# Tuning a nanobody against a PilT domain protein

The target was a PilT domain protein from Methanoplanus.

Target sequence: MIILDTTFLIDLLSEKKGAIRFLEEIEDKDELITTTFVNILELHKGAFRSRQTINELDKIDKFLEKFDYLDFTDEIFIIFGKLSAYLKSNGRPIGQFDELIASIALYNDAAVVTNNTKDFSRVPNLKIINH

Starting nanobody, numbered sequentially rather than by an antibody scheme: QVQLVESGGGLVQAGGSLRLSCAASGSTIDNKVIGWYRQAPGKQRELVAAIFNGDGTEYADSVKGRFTISRDNAKNTVYLQMNSLKPGDTAVYYCNLDTFYKYGLITYWGQGTQVTVSS

The two are predicted to dock like this:
Amino acid sequence: MIILDTTFLIDLLSEKKGAIRFLEEIEDKDELITTTFVNILELHKGAFRSRQTINELDKIDKFLEKFDYLDFTDEIFIIFGKLSAYLKSNGRPIGQFDELIASIALYNDAAVVTNNTKDFSRVPNLKIINH
Amino acid sequence: QVQLVESGGGLVQAGGSLRLSCAASGSTIDNKVIGWYRQAPGKQRELVAAIFNGDGTEYADSVKGRFTISRDNAKNTVYLQMNSLKPGDTAVYYCNLDTFYKYGLITYWGQGTQVTVSS
Repeated sequence: MIILDTTFLIDLLSEKKGAIRFLEEIEDKDELITTTFVNILELHKGAFRSRQTINELDKIDKFLEKFDYLDFTDEIFIIFGKLSAYLKSNGRPIGQFDELIASIALYNDAAVVTNNTKDFSRVPNLKIINH
Repeated sequence: QVQLVESGGGLVQAGGSLRLSCAASGSTIDNKVIGWYRQAPGKQRELVAAIFNGDGTEYADSVKGRFTISRDNAKNTVYLQMNSLKPGDTAVYYCNLDTFYKYGLITYWGQGTQVTVSS
């Protein structure tokens, strides 16, 4: 299972050639490709801060016609609490949305496709793919 | 069973060098958080160095510029190169491995290796 992080989704929805090629390459592999509800929240947050809000929302809607996202489950409560405490106690904080994304990825044994490798690298056992 | 085995400790004169090894078995190291810690008699265990996925590193201020953490994923081994050693570096050195399985954090510890720096 592969989770597309917000940094990759922004490039993909902006039609950057590198992101399109990368998506084609991973689609040729027998892997489930998805994202999380947290990533969809971040995309909507960006859309309502844009001068082109309607165009950005249309891009998100078209993406969701082809791809699903992982929703919240009760198991994520425990994983998130433990991960957040671990990161804080070791002086290695990451953004709260990144903690949620990492928790969902750990629960699903998924790899995260992201440019934010510095922050995600602090999460033990997380599989990370730089794009 | 995950096991961590430290080696390479010993007695060395101030200004000398040592290389510690932490050999892992029962787990891969390539996406784990691996750390070196030390504990002097009567003191709390303190972080010396850590290495993350993608080879990002972190060092205690007291060892920056003198110590280097590295790993060899093919040998499943983490190293601590210690240069310009001082008597204050005298401690038992432990490696640890932090991992996260579906429902929790798990931390494994080695047995430790003694480093003694004489003046």

All structures and binding changes described here were predicted by a computer model, not observed in an experiment.

## 1. L105I

Of the starting nanobody and its L105I mutant, the better predicted binder was the mutant, which became the best design so far. Leucine and isoleucine at this CDR3 position both lay against the target's Y86 and P124. The new contacts appeared nearby, where the binder's T99 gained a hydrogen bond to target N125 and F100 settled against the same residue. Isoleucine branches closer to the backbone and may have nudged the loop into a better fit.

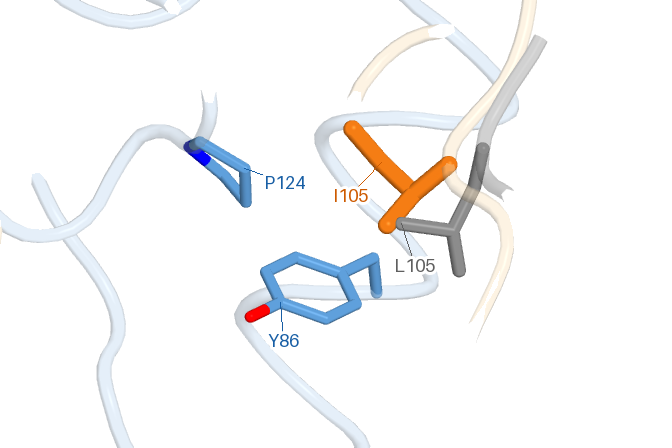
L105I beside target Y86 and P124, with the old side chain in gray, the new one in orange and target residues in blue. In every panel, a dashed line is a polar contact in that particular model; the discussion ignores those that don't recur across predictions.

## 2. N53P and I106F

Set against the best design so far, the N53P/I106F mutant was a far weaker predicted binder. In CDR2, N53 had made a backbone-to-backbone hydrogen bond with target S121 and another bond to the backbone of target L126. Proline, which has no backbone NH or polar side chain, still touched S121 but made neither bond. CDR3 position 106 had no lasting target contact before or after, so proline was the likelier cause.

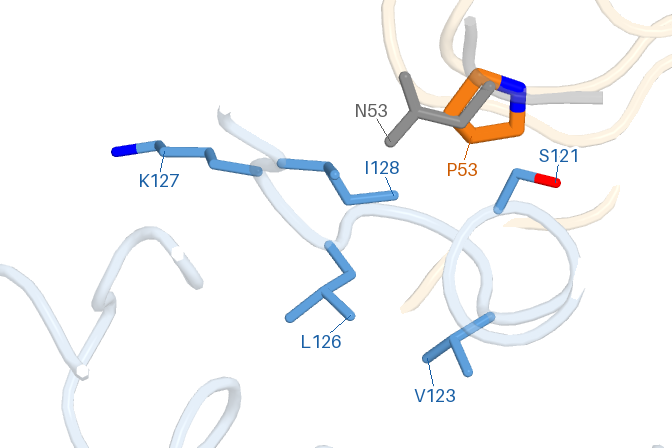
N53P near target S121, L126 and I128.

## 3. F52L, N53W, D98Y and F100Y

Together, F52L, N53W, D98Y and F100Y severely compromised predicted affinity. In CDR2, F52 had rested on target R92, S121 and R122, next to the hydrogen bonds of N53. In CDR3, D98 had bonded to target Y86, and F100 had covered target I79, L106 and N125. Three replacements were larger, so crowding was plausible, but the mutant could not be placed reliably on the target and its contacts remained unknown.

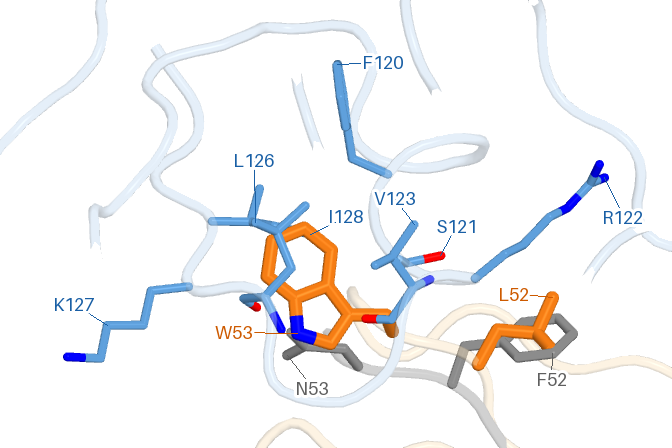
N53W and F52L overlaid on the earlier design's pose, near target S121, R122 and L126.

## 4. N53V and I106Y

The prediction for N53V with I106Y was an improvement, and both were carried forward. Valine gave up the bond to target L126 but, unlike proline, kept the backbone bond with S121, which suggested that this was the more important of the two. Y106 found no steady partner, while the binder's I105 gained contact with target L83 and D98 lost touch with target P124. Neither mutation was tested alone, so the credit could not be assigned.

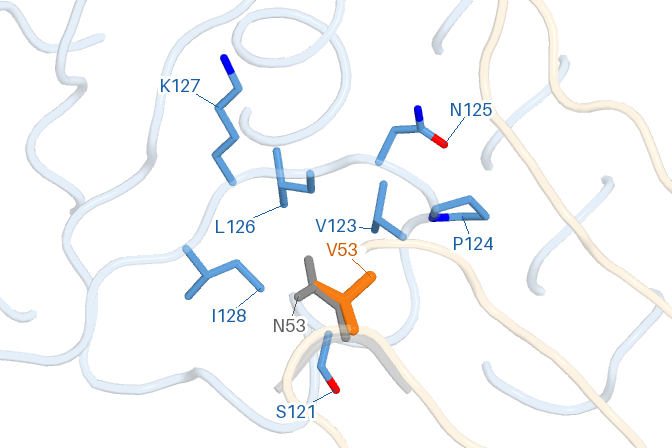
N53V beside target S121, L126 and I128.

## 5. I29V, G56I, Y101E and K102D

Between the best design so far and the I29V/G56I/Y101E/K102D mutant, the prediction favored the mutant, and all four mutations were kept. In CDR2, I56 reached target T117 and S121, supplying a nonpolar surface where glycine had no side chain. The binder's E58 lost its salt bridge to target R92.

Position 29 in CDR1 and positions 101 and 102 in CDR3 made no regular target contact in either design. The added packing was the most visible explanation, but loop shape or the more negative charge could also have contributed.

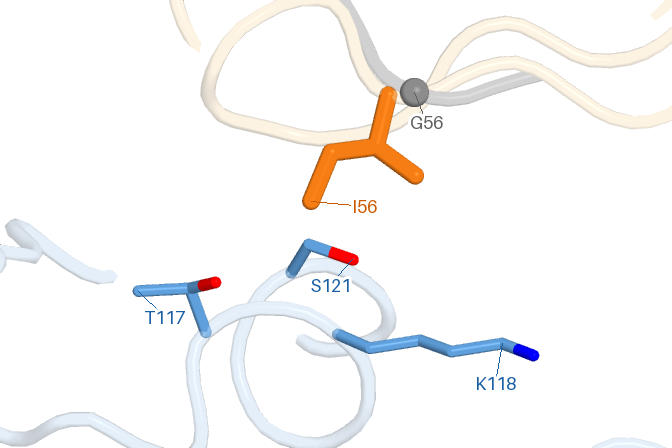
G56I beside target T117, K118 and S121.

## 6. K32S, A50D, T99M and I105M

The K32S/A50D/T99M/I105M mutant was a weaker predicted binder than the best design so far. It did gain contacts: D50 in CDR2 formed a salt bridge with target R92, and the longer M105 reached target K82 and L83. Around target N125, however, the shorter S32 in CDR1 only grazed the surface, M99 lost threonine's hydrogen bond, and F100 lost its packing. These losses may have outweighed the gains.

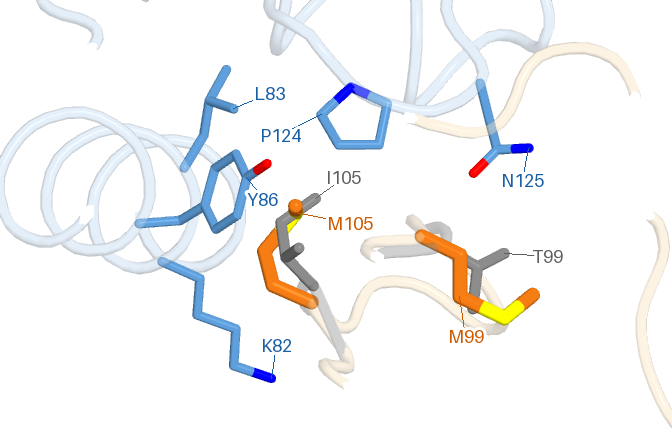
I105M and T99M with target K82, L83, Y86, P124 and N125.

## 7. D98P

The D98P mutation lowered predicted affinity. Proline touched target Y86 and P124 but could not reproduce aspartate's hydrogen bond to Y86. Elsewhere, the binder's N31 and I56 lost packing on target N125 and S121 respectively, although E58 regained its salt bridge. The missing hydrogen bond was a likely cost, and proline's rigid ring may also have strained CDR3.

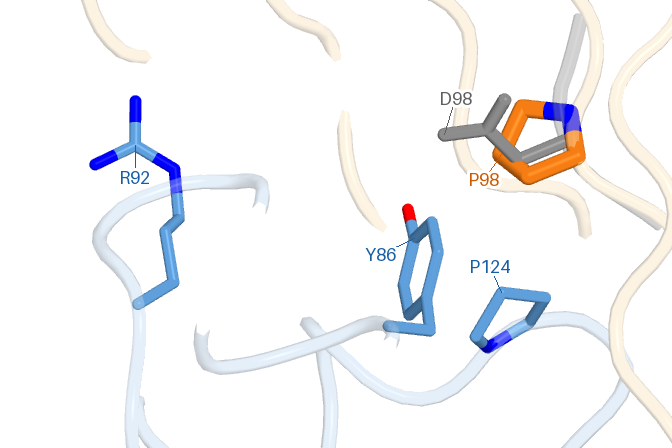
D98P with target Y86, R92 and P124.

## 8. N31Q and K32N

For N31Q with K32N, the computed result was a setback. In CDR1, N31 had nestled against target N125 and hydrogen-bonded to the backbones of N125 and L126. Glutamine, one carbon longer, retained only the bond between the two main chains. N32 scarcely reached N125, and the binder's T99 and F100 lost their bonds to it as well. The pair seemed to disturb a network shared by CDR1 and CDR3.

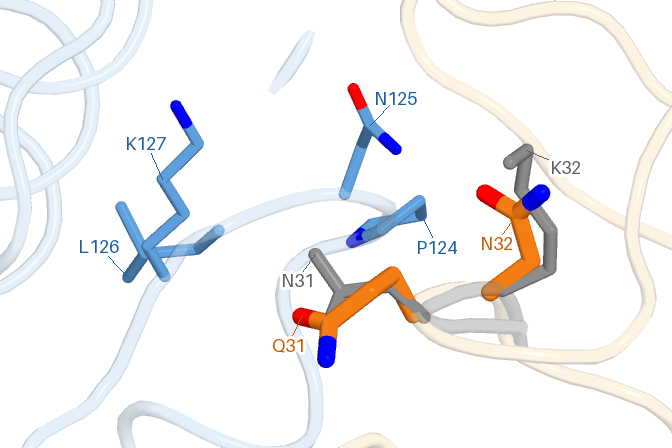
N31Q and K32N beside target P124, N125, L126 and K127.

## 9. F52Y, V53N, I56Y and Y106F

Of the F52Y/V53N/I56Y/Y106F mutant and the best design so far, the latter was predicted to bind better. Y52 and Y56 added hydrogen bonds to target R92 and T117, and N53 recovered its bond to target L126 but lacked valine's contact with I128. Meanwhile, the binder's N31 lost its side-chain hold on target N125 and L126. Polar groups must shed water to bond, so the additions may have been worth too little to cover those losses.

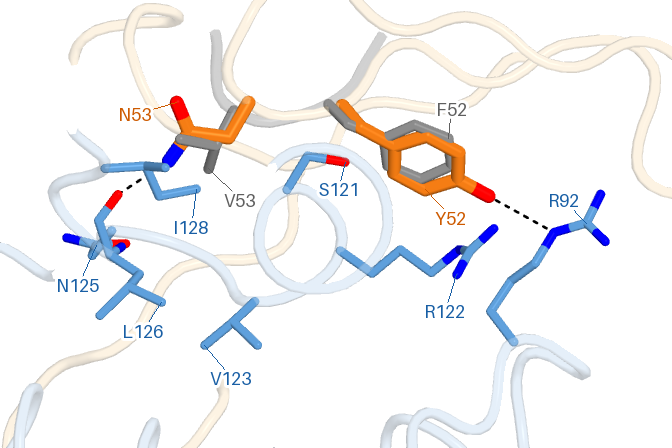
V53N and F52Y with target R92, S121, L126 and I128.

## 10. D98S

Compared with the best design so far, D98S was a roughly equivalent predicted binder and was not adopted. Serine's hydroxyl preserved the hydrogen bond to target Y86, and the residue still sat against that tyrosine. Taken with D98P, this suggested that the bond mattered more here than the negative charge.

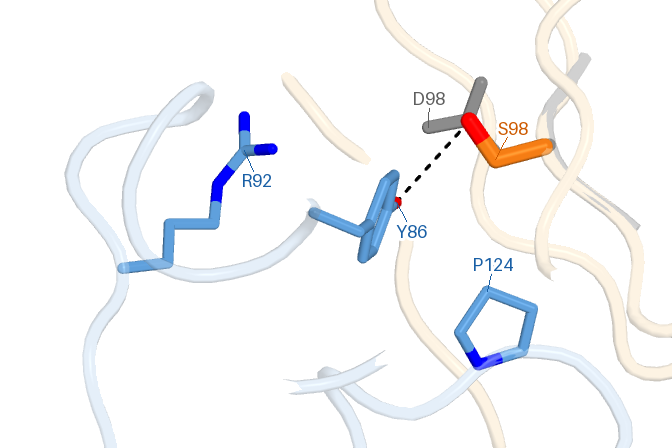
D98S with target Y86, R92 and P124.

## 11. F52M, D98E, T99D and Y103F

The combination of F52M, D98E, T99D and Y103F reduced modelled affinity. M52 no longer reached target R92, and the longer E98 lost the hydrogen bond to target Y86. D99 kept the bond to target N125, and F103 in CDR3 kept tyrosine's contacts with target E75, I79 and Y107. Positions 52 and 98 were therefore the main suspects, though neither change was isolated.

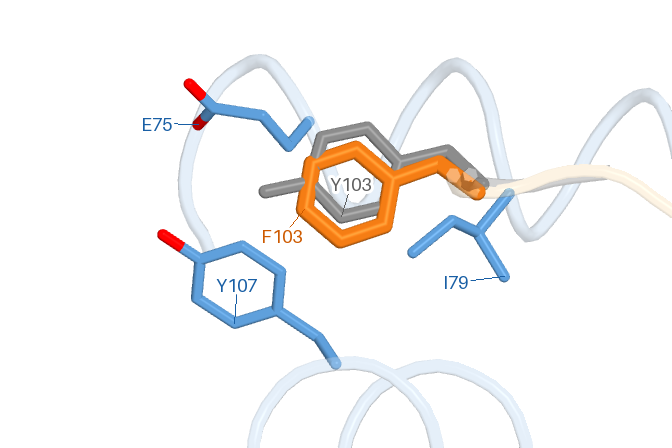
Y103F with target E75, I79 and Y107.

## 12. E58M

The verdict on E58M was a large predicted setback, which the contacts did not explain. In the best design so far, this CDR2 glutamate only brushed target R122, and methionine made no consistent contact. E58 had paired with target R92 in several other designs, so a loose attraction to the nearby arginines may have mattered.

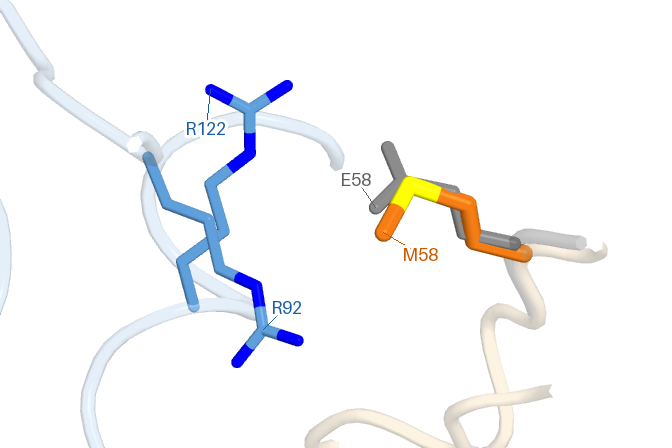
E58M near target R92 and R122.

## 13. F100Q

Between F100Q and the best design so far, the mutant was the weaker predicted binder. Glutamine still touched target L106 and N125, and its backbone still bonded to N125, but the contact with target I79 disappeared. A polar amide was probably a poorer match than an aromatic ring for the hydrophobic patch formed by the target's helical residues I79 and L106.

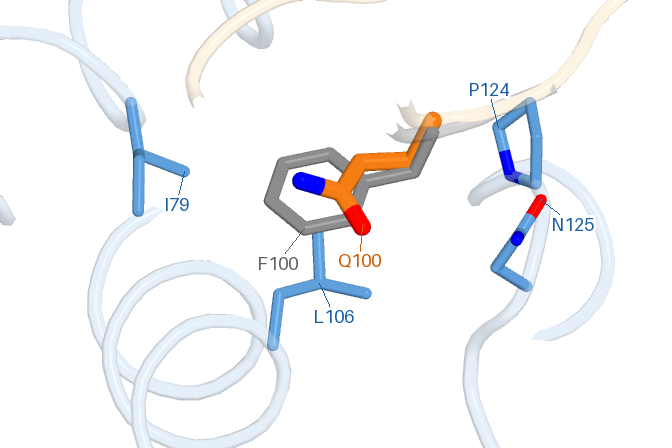
F100Q with target I79, L106, P124 and N125.

## 14. N31S, F52L, D98N and T99D

Next to the best design so far, the N31S/F52L/D98N/T99D mutant was expected to bind more weakly. S31 held only the main-chain bond with target N125, L52 lost target R92 and R122, and N98 touched target Y86 without bonding to it. D99 again preserved its bond to N125. With losses in all three loops, no single mutation could be blamed.

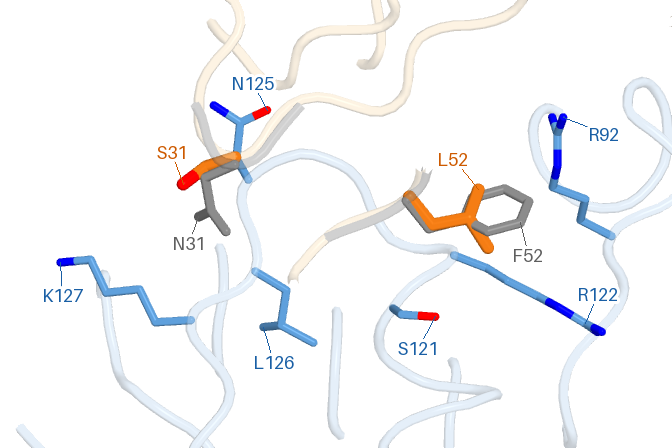
N31S and F52L with target R92, S121, R122, N125 and L126.

## 15. Y103P

The Y103P mutation left predicted affinity about the same and was not kept. Tyrosine had leaned on target E75, I79 and Y107, whereas proline touched I78 instead. Losing so large a side chain at little cost suggested that its contacts were dispensable, or that proline compensated through its own contact or by stiffening the loop.

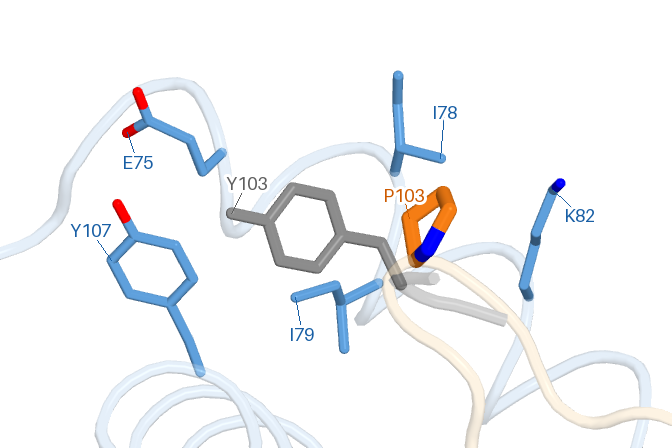
Y103P with target E75, I78, I79 and Y107.

## The final design

The best design overall was mutant 5, predicted to bind far better than the starting nanobody and with a confidently modelled interface. It carried I29V, N53V, G56I, Y101E, K102D, L105I and I106Y.

Final sequence: QVQLVESGGGLVQAGGSLRLSCAASGSTVDNKVIGWYRQAPGKQRELVAAIFVGDITEYADSVKGRFTISRDNAKNTVYLQMNSLKPGDTAVYYCNLDTFEDYGIYTYWGQGTQVTVSS

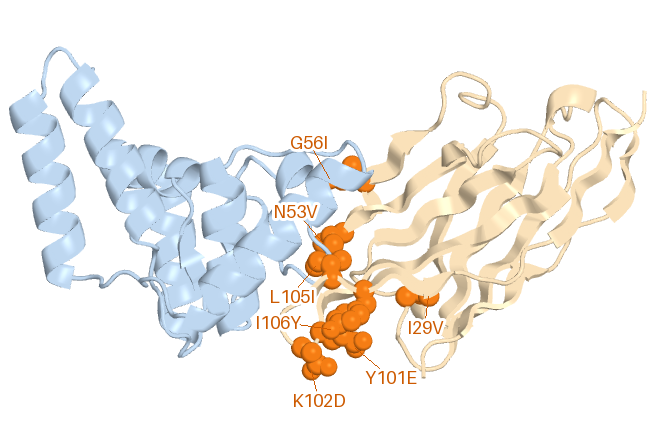
The final complex, with the target in pale blue, the binder in pale orange and side chains that differ from the start as orange spheres.

## What this target wants from a binder

The predictions favored a close fit around the target's loop at P124 to L126. On the binder, that meant asparagine at 31, the long K32 beside it, a hydrogen-bonding side chain at 99, and isoleucine at 105 against target Y86 and P124. Phenylalanine suited position 100, facing the hydrophobic patch, while 98 needed a short side chain that bonded to Y86, either aspartate or serine. Position 103 was more forgiving.

In CDR2, the favored arrangement had phenylalanine at 52 against the target's arginines, valine at 53 with its backbone bonded to target S121, isoleucine at 56 for packing, and the acidic E58, despite its slight direct contact.

Changes to avoid, by these predictions, included proline at 98, methionine at 58 and glutamine at 100. Proline or tryptophan at 53 and replacements at 31, 32 or 52 also fared poorly, though they were tried only in combinations. Extra contacts elsewhere did not rescue mutants that loosened the network around target N125.